# Fitting a nanobody to a cyanobacterial antidote protein

A surface that mixes greasy side chains with charged ones asks two things of a binder: cover the hydrocarbon, and leave nearby polar groups with either water or a partner. This largely helical site on the addiction module antidote protein from Cyanophyceae posed that problem, with leucine, isoleucine and valine lying among acids, amides and lysines.

Target sequence: MKLRDISETFEADLQDSEFVQVYLEEAMHDGTPNLLVALRNVIQANEGMADIAQEVGVGRESLYKTLSETGNPHFATIEKVIKALGLRLTIAPAAMAKASSI

Starting nanobody: QVQLQESGGGLVQPGGSLRLSCAASGFTSRFYALSWVRQAPGEGREWVSSIQVVWGSTFYAKSVKGRFTIARDNVKNTLYLLMDSLKSDDTAVYYCAKSREPEDFENASWGQGTQVTVSS

Predicted structure:
């Protein structure tokens, strides 16, 4: 199995709505820098960088830099990106976990 | 330039079926929704159904769920509305619309409309 084949499978997965939902949720659990990169990866896999940048009101290169490990966008920018992807943020009660090791 | 053209309207008896088509062209991205919106005589426009092009997700108004089916042919770039179990309340001009989000038509592009008449 070649690395190119693995990369092509991942890119195809980023065009699937069920995979993308899980992918973004896992990235959010890993922290904001991972979420930003995950959003960029989803946008790129769907050839959307120019369209999403226009919808958000920034340049294409600016959006690329914003959606990076070192980006620090306002939440309103993240919300606009998610909406422009045809996705929606939802809020759910946190699961009640057994008392932690504190 | 976005262009939307509906066809397939006509006169049908209650309980009958019709298929509407919308030829859609001029799009530069897949991040949009295509919708059917109808307007009965003397009334405002009423959302009927939408499809998100990028994800293929479909949405229906409660009044048509289970009777109408929205579909898109990616090869022909054609939007369809399959209408079954038609009622007199379904009589309207049916419009095809393009918008960024389903049900949000503030900046939508519109077709010219096709008349559907359900008469007893």
């Amino acid at each position: 199995m070649k690395l190119r084949d693995i990369s092509e499978t991942f890119e195809a997965d980023l065009q699937d709505s069920e995979f993308v939902q899980v992918y973004l949720e896992e990235a959010m659990h890993d922290g904001t820098p991972n979420l930003l990169v995950a959003l960029r990866n989803v946008i790129q896999a769907n050839e959307g960088m120019a369209d999403i940048a226009q919808e958000v009101g920034v340049g294409r290169e600016s959006l690329y830099k914003t959606l990076s490990e070192t980006g620090n966008p306002h939440f309103a920018t993240i919300e606009k990106v998610i909406k422009a992807l045809g996705l929606r943020l939802t809020i759910a009660p946190a699961a009640m976990a057994k008392a932690s090791s504190i | 330039q976005v262009q939307l053209q509906e066809s397939g309207g006509g006169l049908v008896q209650p309980g009958g079926s019709l298929r509407l088509s919308c030829a859609a062209s001029g799009f530069t991205s897949r991040f949009y929704a295509l919708s059917w919106v109808r307007q009965a005589p003397g009334e405002g426009r009423e959302w009927v159904s939408s499809i998100q092009v990028v994800w293929g997700s479909t949405f229906y108004a409660k009044s048509v769920k289970g009777r109408f089916t929205i579909a898109r042919d990616n090869v022909k770039n054609t939007l369809y509305l399959l209408m079954d179990s038609l009622k007199s309340d379904d009589t309207a001009v049916y419009y095809c619309a393009k918008s960024r989000e389903p049900e949000d038509f503030e900046n939508a592009s519109w077709g010219q409309g096709t008349q559907v008449t359900v008469s007893s």

All structures and binding effects described here were computed, and none was measured. Each round mutated the working design, the best nanobody up to that point. Numbering runs sequentially along each chain, without an antibody scheme.

Round 1. P102L, in CDR3, was predicted to be very harmful. The binder's Pro102 had no stable contact with the target, yet the leucine variant could not be placed reliably. Proline may have restrained the loop, but the contacts did not explain the loss.

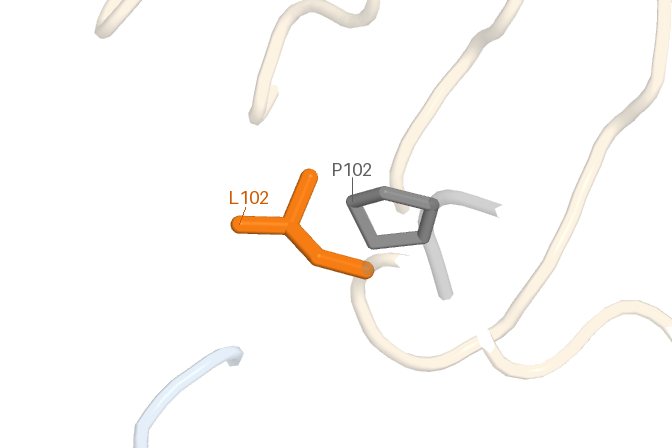
P102L, with the old side chain gray and the new one orange; target residues, blue in close-ups, are too distant to appear here. These views use one predicted model apiece and draw its polar contacts as dashes; the description keeps to bonds found in a majority of the models.

Round 2. With S29N/R30N/F31Q in CDR1, computed binding went down sharply. The binder's Ser29 had hydrogen-bonded to target Asp51, Arg30 had grazed target Asn46, and Phe31 had rested against target Asn46, Gly48, Ile52 and Leu85. No convincing binding position remained. A polar amide probably suited that partly greasy patch poorly, although any of the three mutations could have contributed.

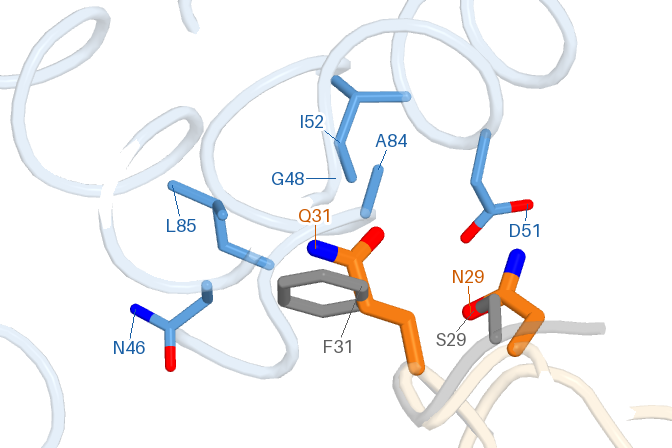
F31Q and S29N, overlaid on the earlier pose, near target Asn46, Asp51, Ile52 and Leu85.

Round 3. S29R/R30L/R100K also sent computed binding far down, leaving the binder's placement uncertain. Its Arg100, in CDR3, had formed salt bridges with target Asp51 and Glu55. Lysine kept the charge but lacked arginine's broad hydrogen-bonding group, while the new Arg29 may have been too bulky to replace serine beside target Asp51.

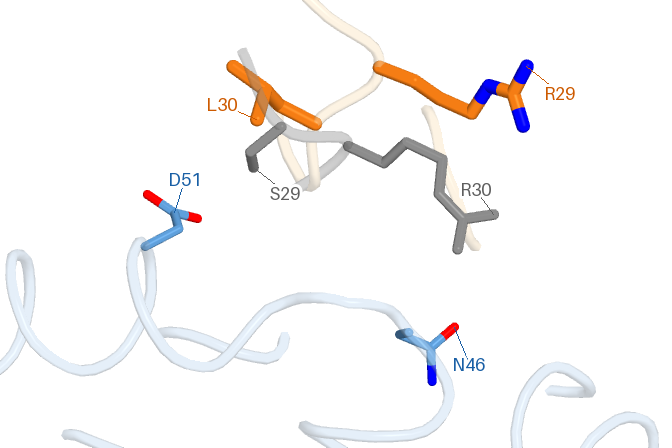
S29R and R30L, overlaid on the earlier pose, with target Asn46 and Asp51.

Round 4. On its own, R100S was predicted to be harmful, and no dependable complex emerged. Short, neutral serine could not reproduce the salt bridges to target Asp51 and Glu55, suggesting that arginine's reach or charge helped hold this design against the acidic helix.

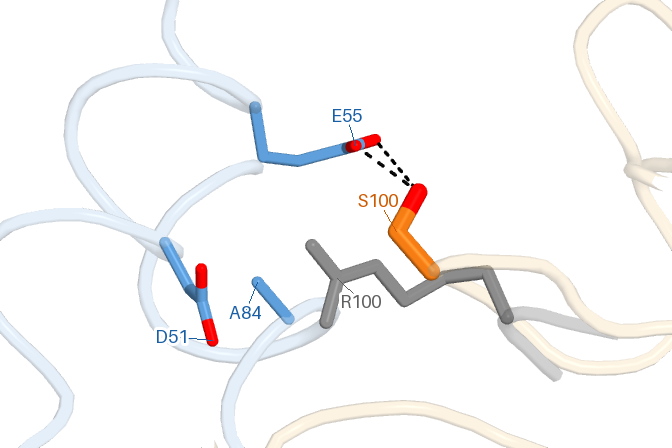
R100S beside target Asp51, Glu55 and Ala84.

Round 5. Computed binding went down with S29G/R30H/R100S. Besides losing the Arg100 salt bridges, the binder gave up the hydroxyl that had bonded to target Asp51, and its position was unresolved. The outcome resembled that of R100S alone, so the CDR1 mutations offered no evident rescue.

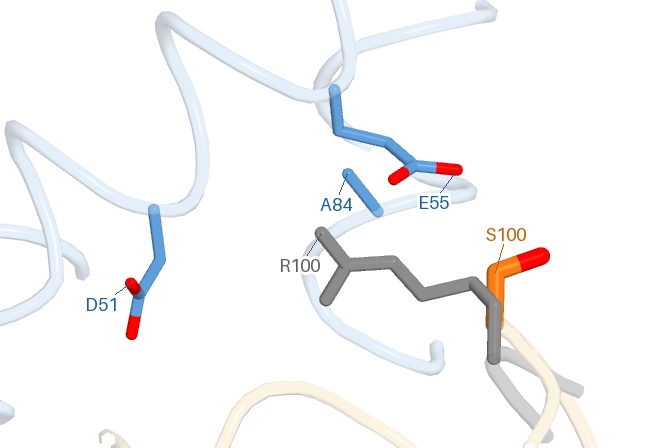
The R100S mutation of this variant, with target Asp51, Glu55 and Ala84.

Round 6. The combination S29F/R30S/W55Q was predicted to be strongly harmful. In CDR2, the binder's Trp55 had lain across target Gln15, Ser17, Val20, Gly86 and Leu87 and hydrogen-bonded to the backbone of target Leu85. Glutamine can donate such a bond but covers much less surface. That loss, or crowding from the binder's new Phe29, may explain why no clear arrangement formed.

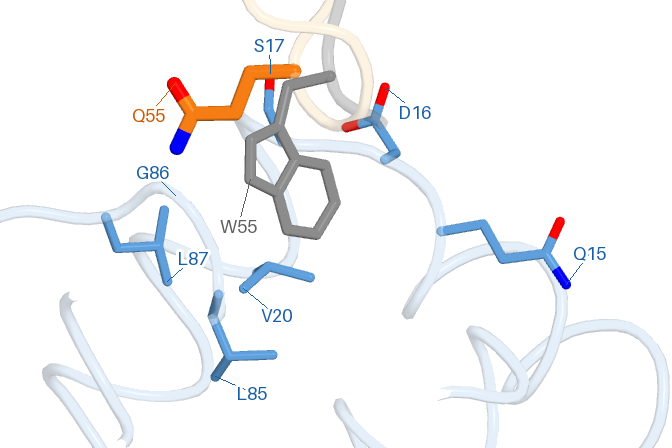
W55Q, superimposed on the earlier pose, with target Gln15, Ser17, Val20 and Leu85 to Leu87.

Round 7. R30S/F31N/W55L drove computed binding steeply down, with no trustworthy fit. Both aromatic contacts disappeared together. Leucine kept binder position 55 hydrophobic, but offered neither a flat ring nor a side-chain donor for the backbone of target Leu85. The individual costs could not be separated.

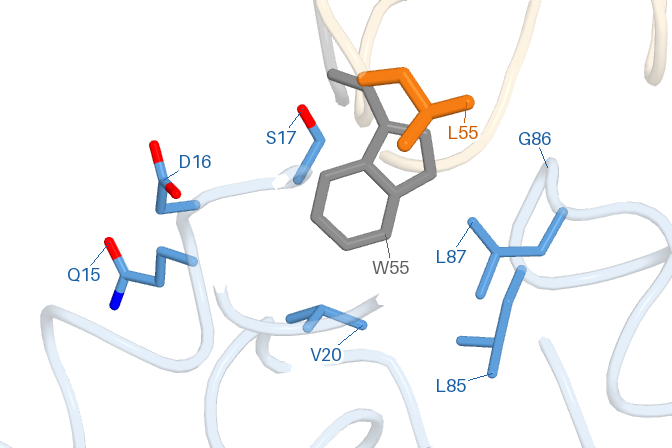
W55L, superimposed on the earlier pose, near target Ser17, Val20 and Leu85 to Leu87.

Round 8. For R30G/F31T/R100K, the predicted effect was very harmful, and the complex was poorly defined. Threonine at binder position 31 was probably too small to cover target Ile52 and Leu85. Glycine may also have loosened CDR1, and lysine may have engaged the target's acids less well.

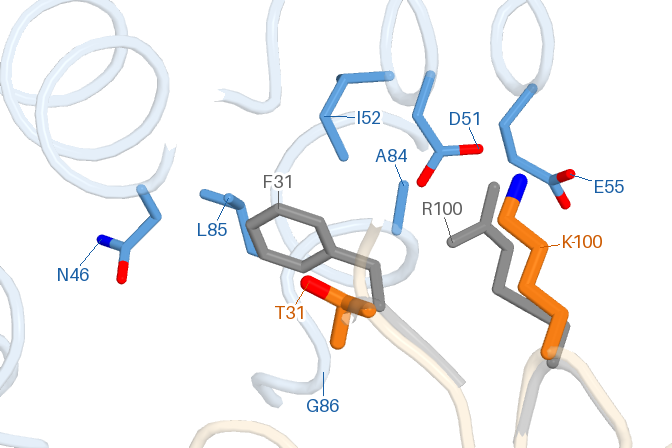
F31T and R100K, laid over the earlier pose, with target Asp51, Ile52, Glu55 and Leu85.

Round 9. Computed binding went down heavily after F31A/W55V/E101D, and the binder had no settled position. Its Glu101 had only brushed target Lys83, so shrinking the two aromatics seemed the likelier cause. Alanine and valine are nonpolar, but have far less surface to bury.

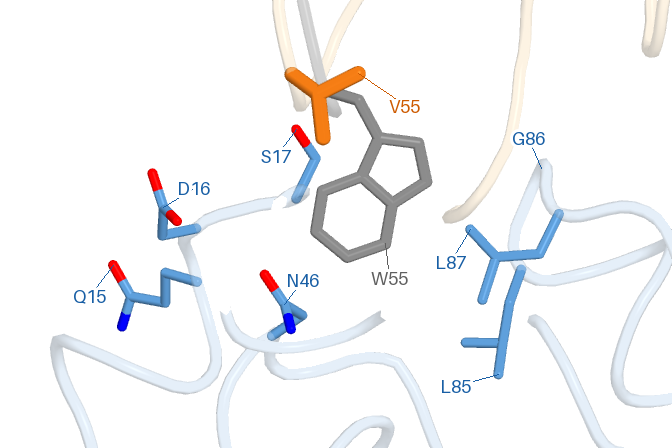
W55V, laid over the earlier pose, with target Gln15, Ser17, Asn46 and Leu85 to Leu87.

Round 10. R30T/F31L/R100A was predicted to be severely harmful. The binder lost both the ring against target Ile52 and the charge facing target Asp51 and Glu55, and could not be located with confidence. The drop exceeded that of R100S, hinting at an added cost from CDR1.

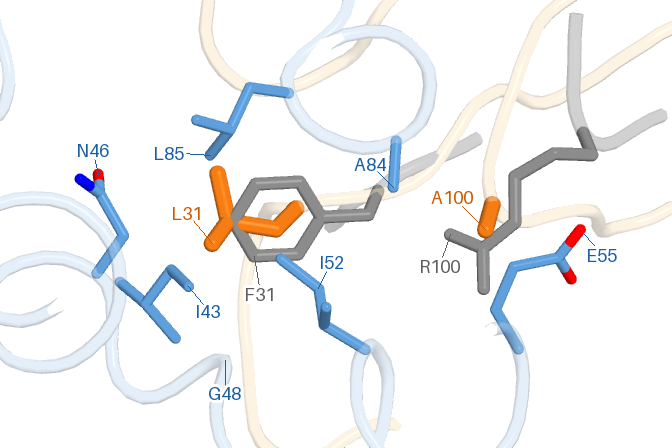
F31L and R100A among target Ile43, Asn46, Ile52, Glu55 and Leu85.

Round 11. S29N/R30K/R100G brought computed binding down. Both binder side chains that had engaged target Asp51 changed, and the binding geometry became uncertain. As in rounds 4 and 5, losing Arg100 while keeping the aromatics cost less than the combinations that removed a ring.

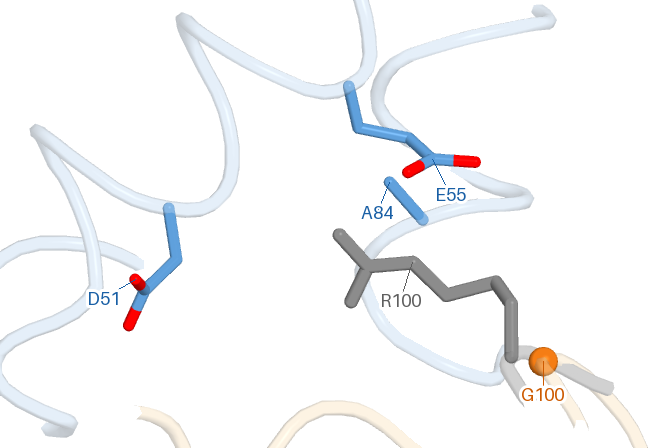
R100G near target Asp51, Glu55 and Ala84.

Round 12. With V53I/V54F/P102L, computed binding went up, and this became the working design. The binder's Val54 had scarcely reached target Asn46 and Leu85, whereas Phe54 lay against target Gln15, Ser17, Val20 and Asn46. Binder Trp55 also gained target Gln21 and binder Arg100 gained target Ala84, while Phe31 slipped from target Gly48. Neither Ile53 nor Leu102 touched the target consistently, making the new ring the likeliest contributor, though it was not tested alone. P102L, so costly in round 1, was tolerated in this company.

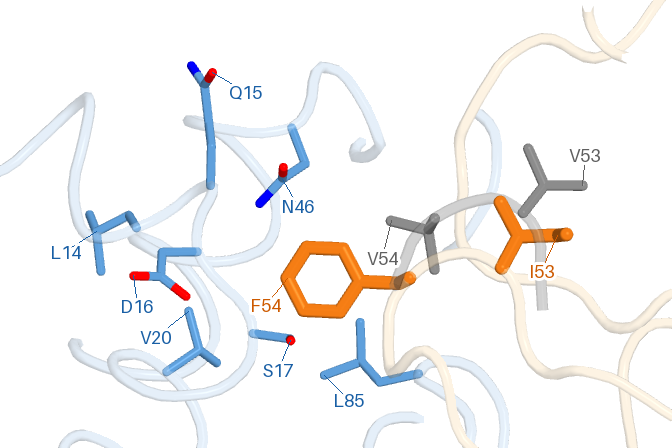
V54F and V53I with target Gln15, Ser17, Val20, Asn46 and Leu85.

Round 13. R30K/A33S/S57E was predicted to be helpful, and all three mutations were carried forward. In the working design, Arg30 had come to hydrogen-bond with target Asn46. Lysine gave up that bond, and binder positions 33 and 57 made no lasting target contact before or after. The contacts left this gain unexplained.

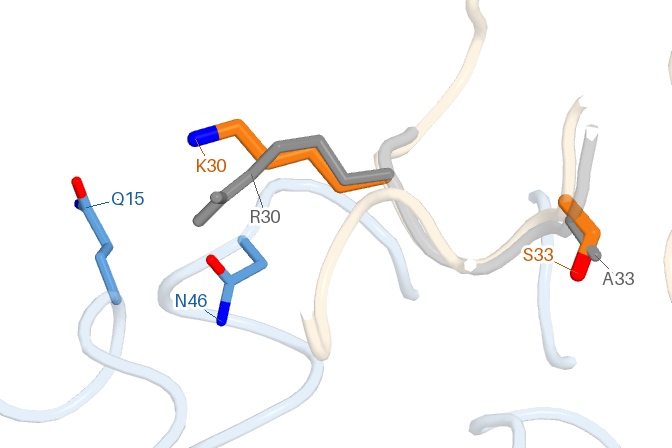
R30K and A33S with target Gln15 and Asn46.

Round 14. S29T/W55M/E101R took computed binding a long way down and was discarded. The binder's Thr29 kept a hydrogen bond to target Asp51. Reversing the charge at binder position 101 traded a salt bridge with target Lys83 for one with target Glu55, previously a like-charged neighbour. Meanwhile, binder Met55 lacked tryptophan's contacts with target Val20 and Gln21 and its bond to the target's Leu85 backbone. Binder Gln52 lost its bond to target Gly86, and Phe54 withdrew from target Gln15 and Ser17. These CDR2 losses probably outweighed the relieved repulsion and some extra packing by binder Phe31.

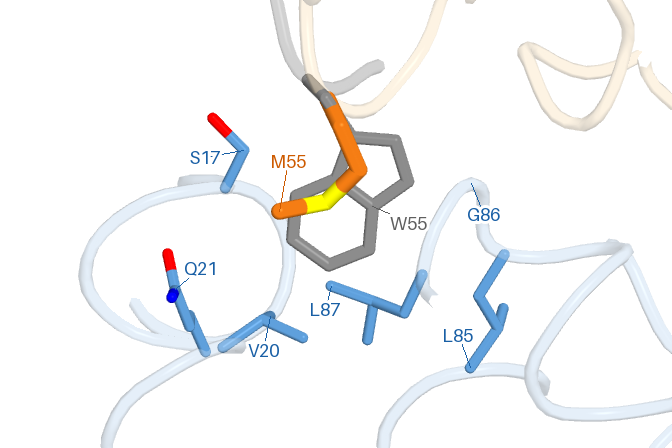
W55M beside target Ser17, Val20, Gln21 and Leu85 to Leu87.

Round 15. F31L alone was predicted to be highly harmful, so phenylalanine stayed. The binder's Leu31 still touched target Asn46 and Leu85 but missed Ile52. Elsewhere, binder Ser29 lost its hydrogen bond to target Asp51, and Trp55 lost contact with target Gln21. Hydrophobicity alone was apparently insufficient, and the ring's reach may have helped seat both loops.

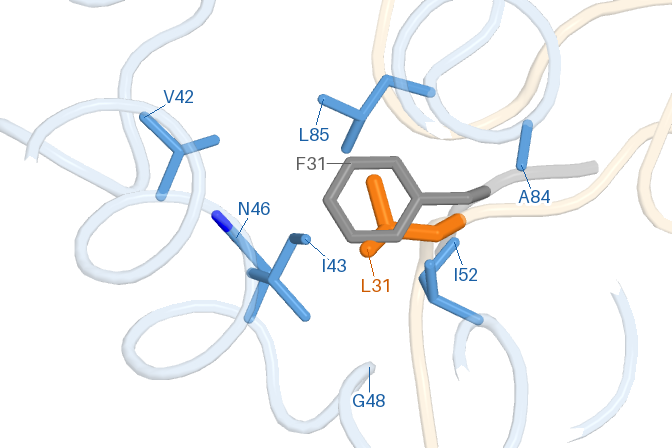
F31L among target Val42, Ile43, Asn46, Ile52 and Leu85.

Round 16. Computed binding went up with D104G, which joined the working design. Neither residue at this CDR3 position held a steady target contact. However, binder Ser29 gained a backbone hydrogen bond to target Asp51 while packing less against it, and Phe31 regained target Gly48. Binder Arg100 gained a hydrogen bond to target Gln54, losing its salt bridge to target Glu55 and its contact with Ala84. Glycine may have let the loop settle differently, or removing a negative charge may have eased the approach to an acidic surface.

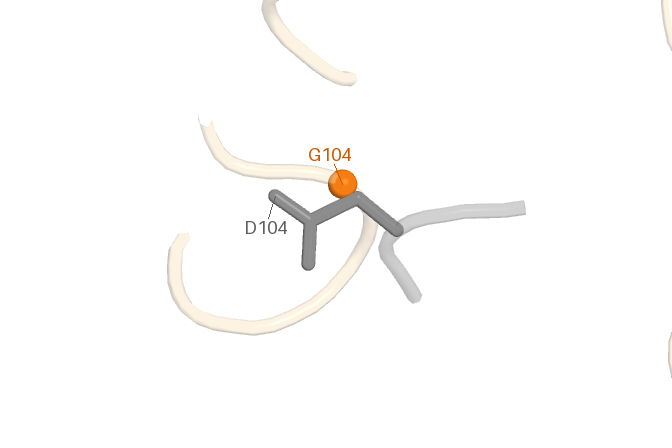
D104G, with no target residue near enough to be drawn.

The best design overall came from round 16. It carried R30K/A33S/V53I/V54F/S57E/P102L/D104G, with a confidently modelled interface and computed binding far above that of the start.

Final nanobody: QVQLQESGGGLVQPGGSLRLSCAASGFTSKFYSLSWVRQAPGEGREWVSSIQIFWGETFYAKSVKGRFTIARDNVKNTLYLLMDSLKSDDTAVYYCAKSRELEGFENASWGQGTQVTVSS

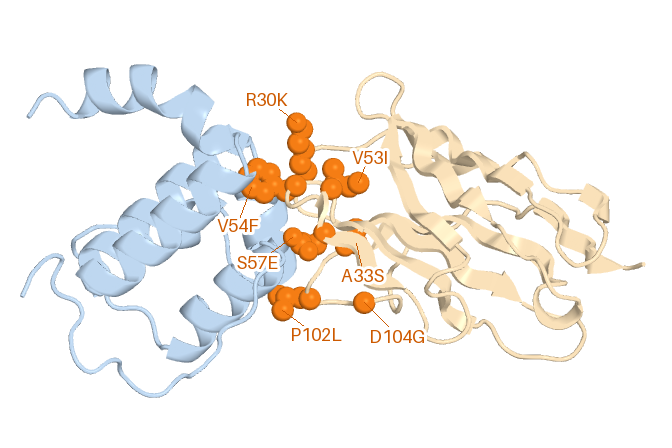
The final complex, with the target pale blue, the binder pale orange and side chains that differ from the start as orange spheres.

The predictions favored aromatic side chains over this target's partly hydrophobic patches. Binder Phe31 covered target Ile52 and Leu85, while Phe54 and Trp55 shared the surface around target Ser17 and Val20. Binder Trp55 and Gln52 added hydrogen bonds to the target backbone at Leu85 and Gly86.

Along the acidic helix, the models favored hydrogen-bond donors: small binder residues Thr28 and Ser29 for target Asp51, and the long Arg100 for target Gln54. In the final complex, the backbones of binder Glu101 and Leu102 bonded to target Glu55, and Leu102, earlier without a stable contact, lay against target Val56, Lys80, Lys83 and Ala84. Glycine was preferred to aspartate at binder position 104.

The predictions argued against shortening binder Arg100, against replacing Phe31 even with leucine and, from combined mutations only, against replacing Trp55. They favored keeping those rings, extending the aromatic surface of CDR2, and judging each loop mutation alongside its companions.